Designing a nanobody against a plasmid stabilization protein

The target is a plasmid stabilization protein from the Terrabacteria group: MKPPRDELLRAALRRFAANPRDPLLRPHKLKGELGDYWAFSVDDDLRVLFRWDGDVCFLVGIGTHDEVY

The binder is a nanobody (VHH) that starts as: EVQLVESGGGVVQPGGSLRLSCAASGFTISDYVMYWYRQAAGIERELIAAIRTSGGLIMVDSVKGRFTISRDNSENTMYLQMNSLRAEDTGLYYCARNYGDGKGYGGGDGEISWGQGTLVTVSS

Co-folded model of the target and the binder:
């Protein structure tokens, strides 16, 4: 139904794995209760949440802008 | 010719362990981002873990503390060590190499290279 979801998510994850600092992903650290987490953008609304534990990146979830912030 | 061959799957009880192998040929494994995916019945493949060319790791949080991804460049083989297995870990496990021309997220027209999958069944 929404092929962009699967394709966009795969593309964003591929970019992220190649370069977690890719500016097109707009990676940024979250604030407040989520201050240990980061997010990168799949599209204008969807985000992937992640955190670093040493050199390991853990993908913790997906949410819309309103769900994440 | 690019080939990926998964092995090491099997039937185990909950709490058990398995080590999956992904033997690669036709390319040097450390030049690419390598992935493990899992596919449960009726569901699309989901990313479980990746190891970047730098050696940096990406993992989904649901396997934190239970799975470890690694590679042995001298054997051109990637591994997934799975501990504390749960029923929800049941599925076909595939290894994969990134798209295209080796630039990581590229604009090449190449397909993801997949192996045949190795079946993991966690049941009591």

The site combines a helical stretch of the target, from D6 to A18, with a strand running from V56 to V60. Binder residues L57, M59 and D61 pair with that strand through backbone hydrogen bonds, while the binder's V33, Y35, R52, I58 and Y105 meet the helix. Residues are numbered sequentially along each chain, not by an antibody scheme. All structures and outcomes here are computed rather than measured, and real binding may differ.

1. The change Y99P replaces a tyrosine in the binder's third recognition loop, CDR3, that has no steady contact with the target. Does this mutant weaken or strengthen the association? Result: It is predicted to strengthen it, and Y99P is carried forward. The proline only grazes target R14, while elsewhere binder K64 gains a salt bridge to target D53. Proline restricts the backbone, so the benefit may come from shaping the loop.

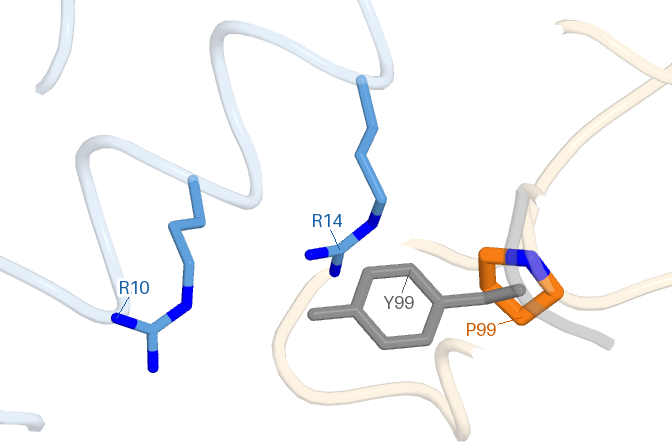
Y99P near target R10 and R14, with the old side chain gray, the new one orange and target residues blue. Dashes in these pictures mark polar contacts in a single prediction; the discussion ignores those that don't recur across predictions.

2. Binder I58, in CDR2, rests against target F16, A17 and L59. How would you describe the impact of I58R on binding? Result: Strongly negative, according to the prediction, compared with the best design so far. No reliable bound arrangement emerges. Those three target residues form a nonpolar patch where helix meets strand, probably a costly place to bury a long, charged side chain.

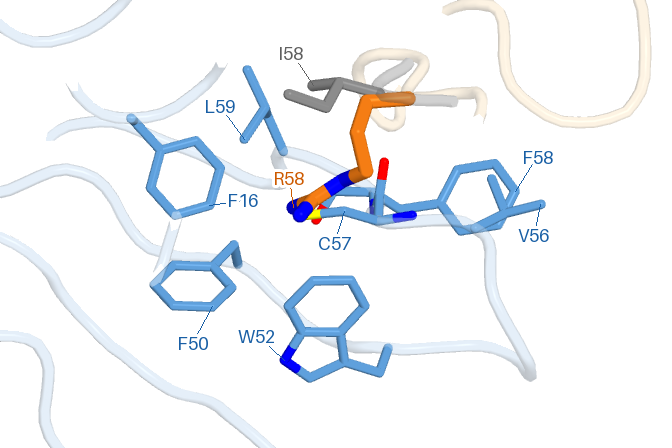
I58R overlaid on the earlier design's pose, with target F16, F50, W52 and V56 to L59.

3. Binder M59, in CDR2, lies against target F58 and shares backbone hydrogen bonds with target C57 and L59. Binder N98, in CDR3, brushes target R14. Do M59Y and N98S together strengthen the binder's hold? Result: No, predicted binding gets weaker. Y59 keeps the old contacts and adds target V56, but S98 has no steady partner. Binder K64 also loses its salt bridge, and binder Y105 leaves target R15. Either change could be responsible.

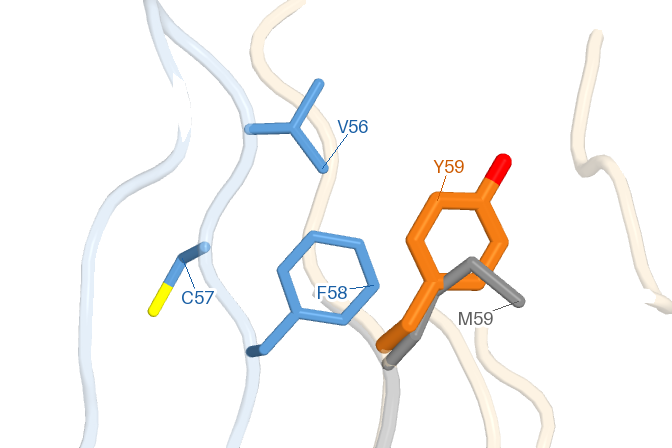
M59Y beside target V56, C57 and F58.

4. Binder L57, in CDR2, touches target V56 and pairs its backbone with target C57. How would binding shift if the binder took on L57Y? Result: It is expected to weaken sharply. The mutant cannot be placed on the target with confidence. A rigid, bulky ring may fit poorly beside V56 and disturb the strand pairing.

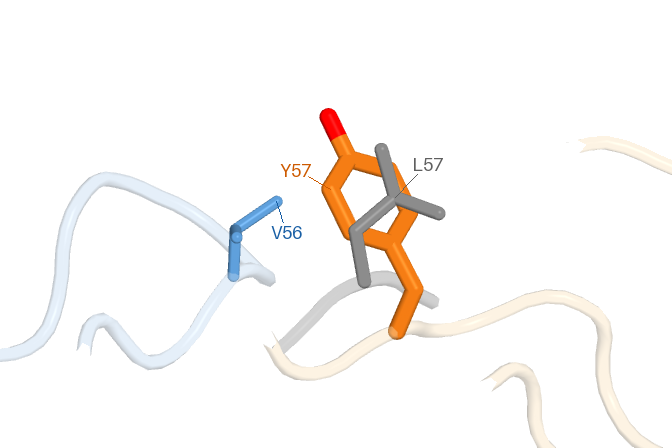
L57Y beside target V56.

5. The change I58S puts a small polar residue where the binder's isoleucine meets target F16, A17 and L59. Does it weaken or strengthen the association? Result: It greatly weakens the modelled association, leaving no dependable complex to inspect. Serine probably covers too little of the nonpolar patch, which offers its hydroxyl little in exchange for lost water.

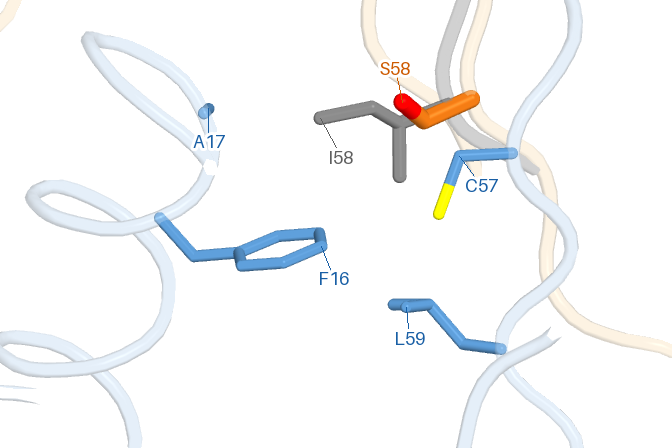
I58S overlaid on the earlier design's pose, with target F16, A17, C57 and L59.

6. Binder P99 makes only glancing contact with target R14. What impact would you expect from P99A? Result: A negligible one in the prediction, so proline stays. Alanine has no steady target contact, and binder Y105 no longer rests on target R15. Since alanine does about as well, the earlier gain may owe more to removing tyrosine than to proline's rigidity.

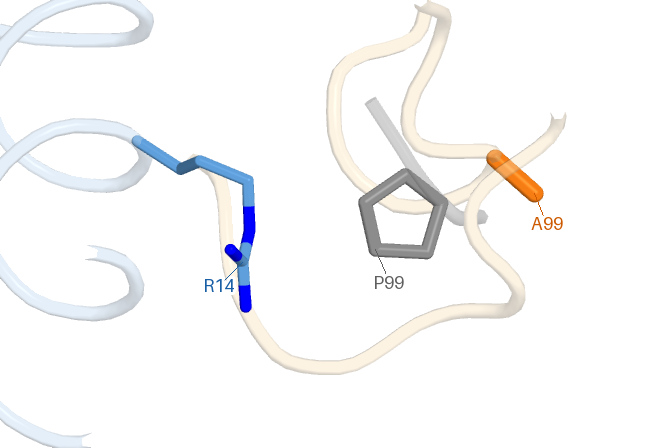
P99A near target R14.

7. Binder M59 pairs with the target strand and lays its side chain on target F58. Does M59N strengthen the binder's hold? Result: No, computed binding becomes far weaker, and the binder's placement is uncertain. Asparagine offers the same backbone groups, so its short, polar side chain is the likely problem, perhaps because it cannot cover the aromatic ring.

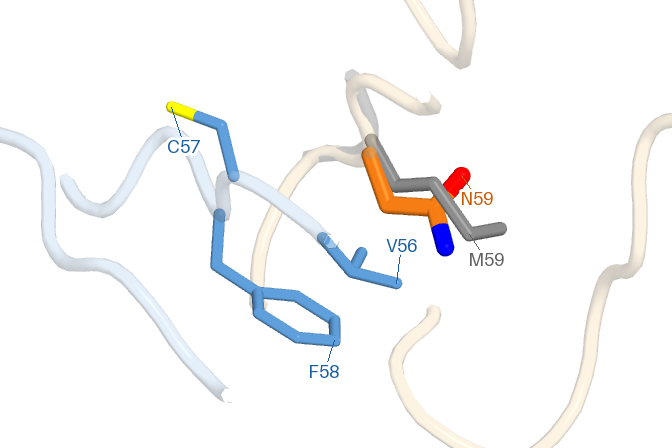
M59N beside target V56, C57 and F58.

8. In the binder's CDR1, V33 touches target A17, and Y35 now touches both R14 and A17. How would binding shift with V33Y and Y35W together? Result: It is predicted to fall steeply. No convincing bound structure appears. Two larger side chains may crowd the helix around A17, though their separate effects are unknown.

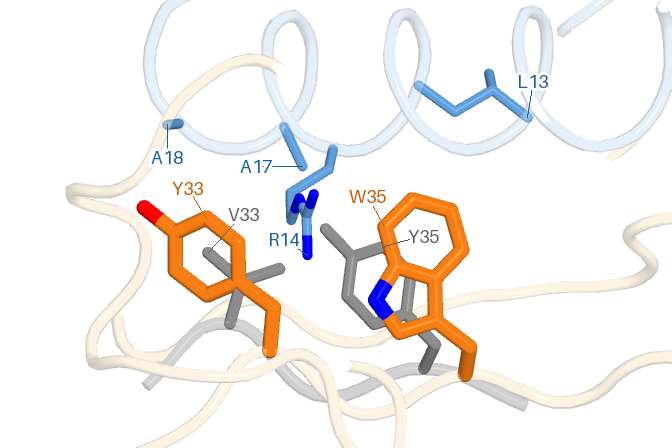
V33Y and Y35W with target L13, R14, A17 and A18.

9. Binder L57 and M59 both pair with the target strand, their side chains meeting V56 and F58 respectively. Does the mutant with L57W and M59Y weaken or strengthen the association? Result: It weakens it severely in the prediction, with no trustworthy placement. The resemblance to L57Y suggests that position 57 tolerates large rings poorly, but M59Y may contribute too.

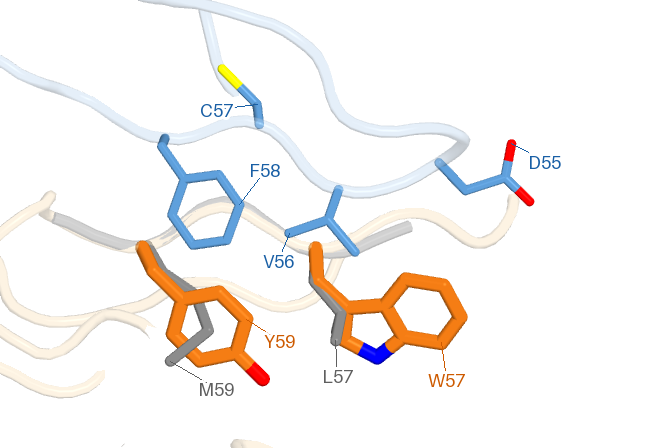
L57W and M59Y along target D55, V56, C57 and F58.

10. Binder R52, in CDR2, lies against target A17 and P20 and hydrogen bonds to the backbone of A17. Binder D109, in CDR3, skims target E7 and R14. How would you describe the impact of R52T with D109K? Result: Heavily negative, as modelled. The way the chains would meet is unresolved. Threonine may be too short to replace arginine, and lysine may be repelled by R14, but this pair cannot separate the two ideas.

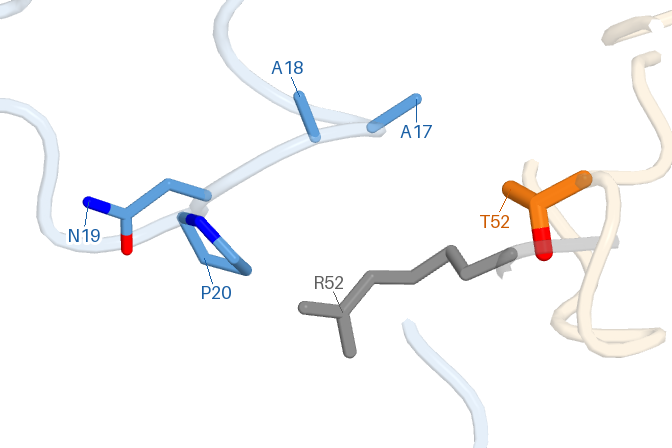
R52T beside target A17, A18, N19 and P20.

11. The change I58T keeps a branched side chain at the binder position facing target F16, A17 and L59. Does it strengthen the binder's hold? Result: No, binding is expected to be much weaker, and no reliable complex results. Threonine branches as isoleucine does but is smaller and polar, which suggests that branching cannot substitute for nonpolar bulk.

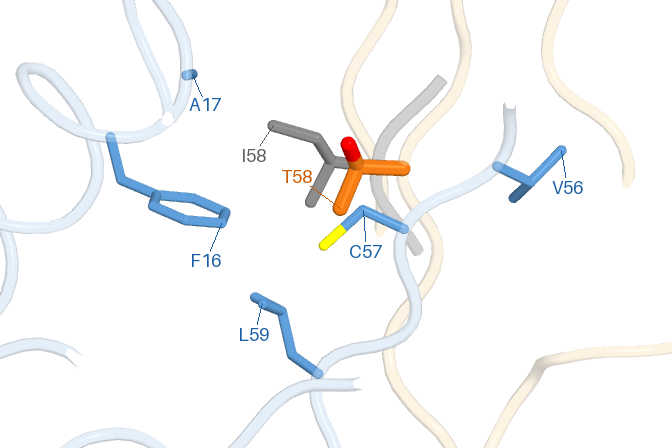
I58T overlaid on the earlier design's pose, with target F16, A17, V56, C57 and L59.

12. Binder R52 reaches target A17 and P20, where the helix ends. How would binding shift with R52V alone? Result: Predicted binding drops a long way, and the mutant finds no clear position on the target. This change isolates the importance of the arginine. Valine's side chain is short and cannot donate a hydrogen bond, and either shortcoming could matter.

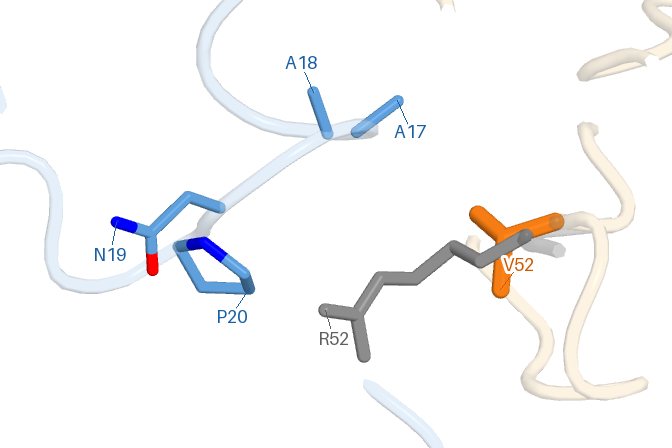
R52V beside target A17, A18, N19 and P20.

13. The change R52S offers a hydroxyl in place of the binder arginine that bonds to the backbone of target A17. Does it weaken or strengthen the association? Result: It greatly weakens the computed association, and the bound geometry is uncertain. Polarity alone seems insufficient. Arginine probably suits this spot because it carries its hydrogen bond donors far enough to reach the helix end.

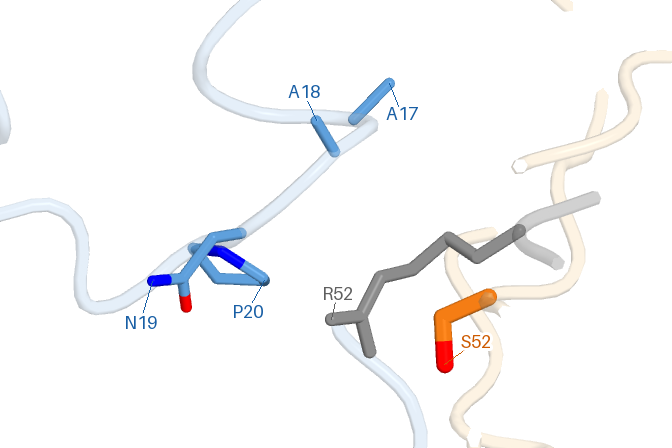
R52S beside target A17, A18, N19 and P20.

14. Binder M59 covers target F58 between its backbone bonds to target C57 and L59. What impact would you expect from M59E? Result: A negative one, the prediction says. Glutamate keeps the backbone pairing and touches target V56 and F58, so the contacts alone do not explain the loss. Its length may make it less damaging than asparagine, while its charge probably suits this nonpolar surface less well than methionine does.

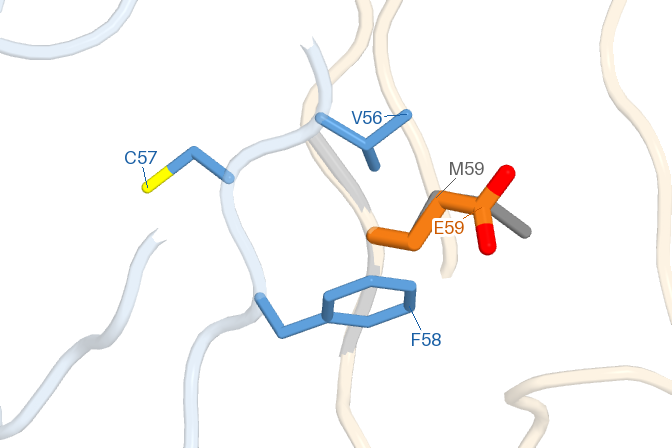
M59E beside target V56, C57 and F58.

15. The change I58A trims the binder side chain that meets target F16, A17 and L59 to a methyl group. Does it strengthen the binder's hold? Result: No, modelled binding is far weaker, with no well-defined complex. Alanine adds no polar group, so lost volume appears sufficient to do the harm. Together with arginine, serine and threonine, it points to a need for both size and nonpolar character.

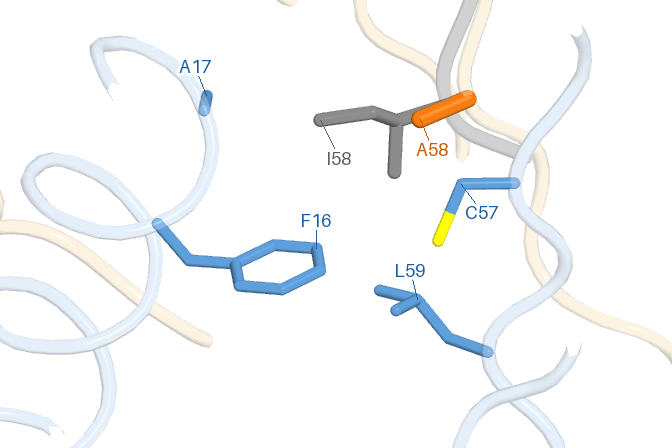
I58A overlaid on the earlier design's pose, with target F16, A17, C57 and L59.

16. Binder V33 sits against target A17, and binder I112, in CDR3, against target R14. How would binding shift with V33L and I112N? Result: It is expected to weaken greatly. L33 reaches target A17 and A18, but binder Y35 loses its contact with A17, and N112 only brushes R14. Leucine may displace its neighbor, asparagine may give up useful packing, or both.

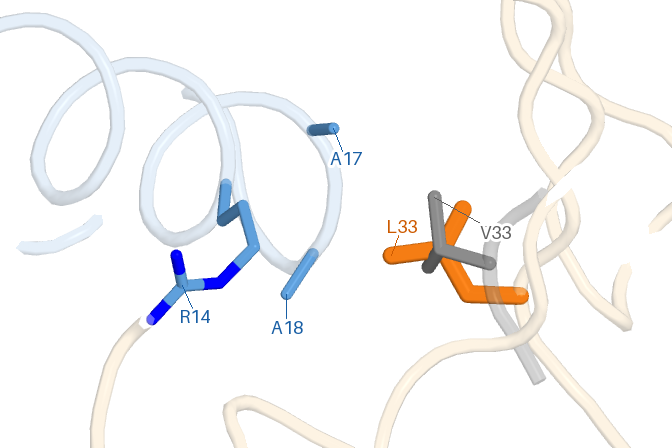
V33L with target R14, A17 and A18.

17. In the binder's CDR3, N98 grazes target R14 and G104 has no steady target contact. Does the mutant with N98D and G104N weaken or strengthen the association? Result: It is predicted to strengthen it, and both changes join Y99P in the best design so far. D98 presses against R14 and forms a salt bridge with it, while N104 has no steady partner. The new charge pair is the likelier cause, although neither change is tested alone.

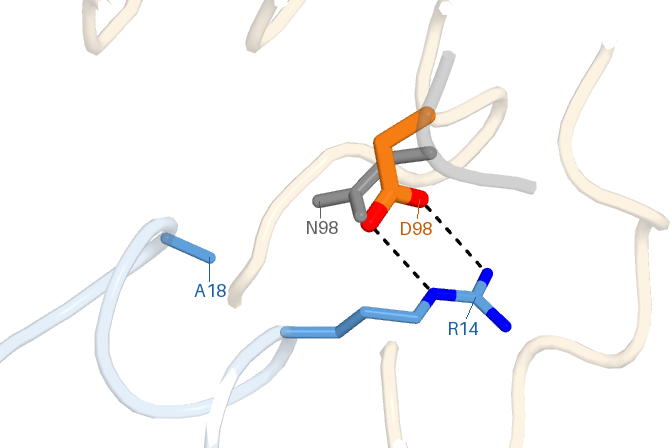
N98D with target R14 and A18.

18. Binder Y35 touches target A17, and binder Y105, in CDR3, now spreads across target A11, R14 and R15. How would you describe the impact of Y35Q with Y105I? Result: Negative, as computed, so both tyrosines stay. Q35 hardly reaches A17, and I105 retains only R15. The broad rings probably cover the helix better, but the loss cannot be assigned to either position.

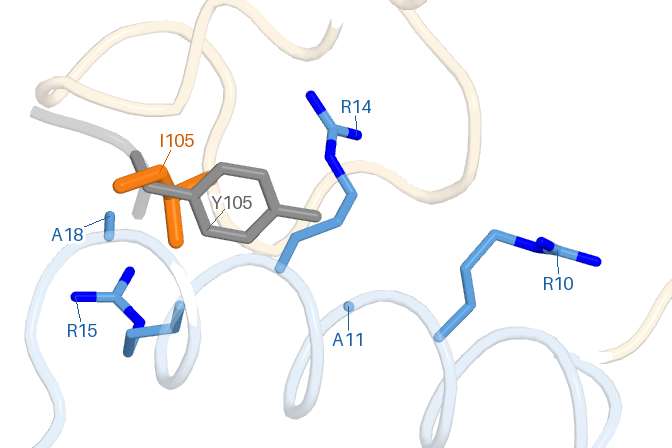
Y105I with target R10, A11, R14, R15 and A18.

19. Binder I112 leans on target R14. Does I112L, which moves the branch point without changing size, strengthen the binder's hold? Result: Yes, predicted binding strengthens, and the change is kept. L112 contacts target R10 as well as R14, and binder Y105 gains a backbone hydrogen bond to target R15. Leucine's shape may fit better along the hydrocarbon stems of R10 and R14.

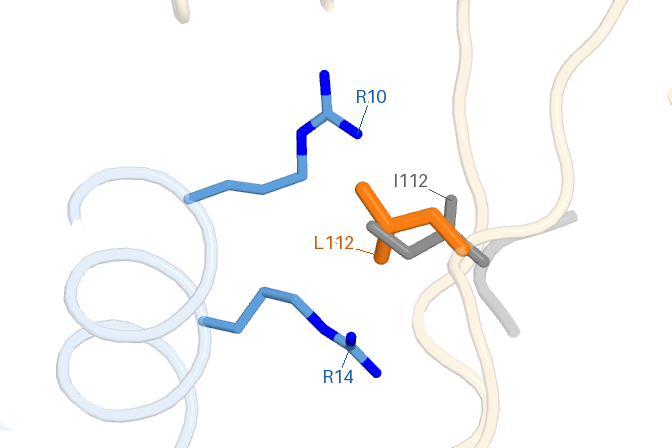
I112L beside target R10 and R14.

The best design overall carries N98D, Y99P, G104N and I112L, and is predicted to bind far better than the start: EVQLVESGGGVVQPGGSLRLSCAASGFTISDYVMYWYRQAAGIERELIAAIRTSGGLIMVDSVKGRFTISRDNSENTMYLQMNSLRAEDTGLYYCARDPGDGKNYGGGDGELSWGQGTLVTVSS

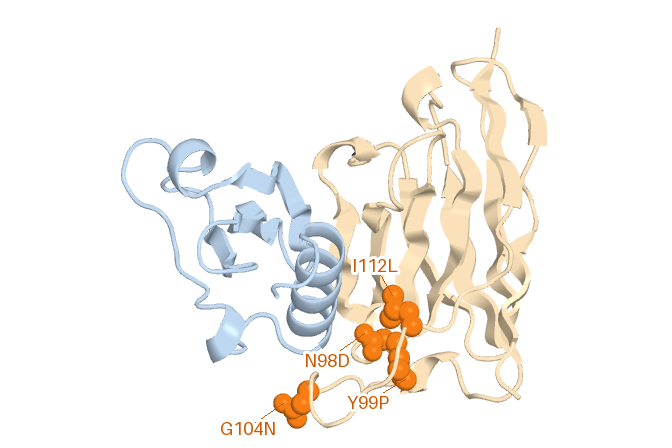
The final complex, with the target pale blue, the binder pale orange and side chains that differ from the start as orange spheres.

What, then, does this target want from a binder? Along its strand, the predictions favor backbone pairing through binder positions 57, 59 and 61, with leucine at 57 and methionine at 59 covering target V56 and F58. Between those two binder residues, they favor isoleucine at 58 to fill the nonpolar patch of target F16, A17 and L59. At the helix end, they favor the reach and hydrogen bonding of binder R52.

Along the arginine-rich face of the helix, the favored design surrounds target R14 with an acidic side chain at binder position 98, tyrosine at 105 and leucine at 112, and it keeps binder V33 and Y35 near target A17. Binder position 99 does about equally well with proline or alanine in place of tyrosine.

In the binder, the predictions argue against small, polar or charged residues at 58, short ones at 52, aromatic rings at 57, and asparagine or glutamate at 59. With less certainty, because the changes come in pairs, they also discourage enlarging 33 and 35, giving up the tyrosines at 35 and 105, or placing tyrosine at 59, lysine at 109 or asparagine at 112.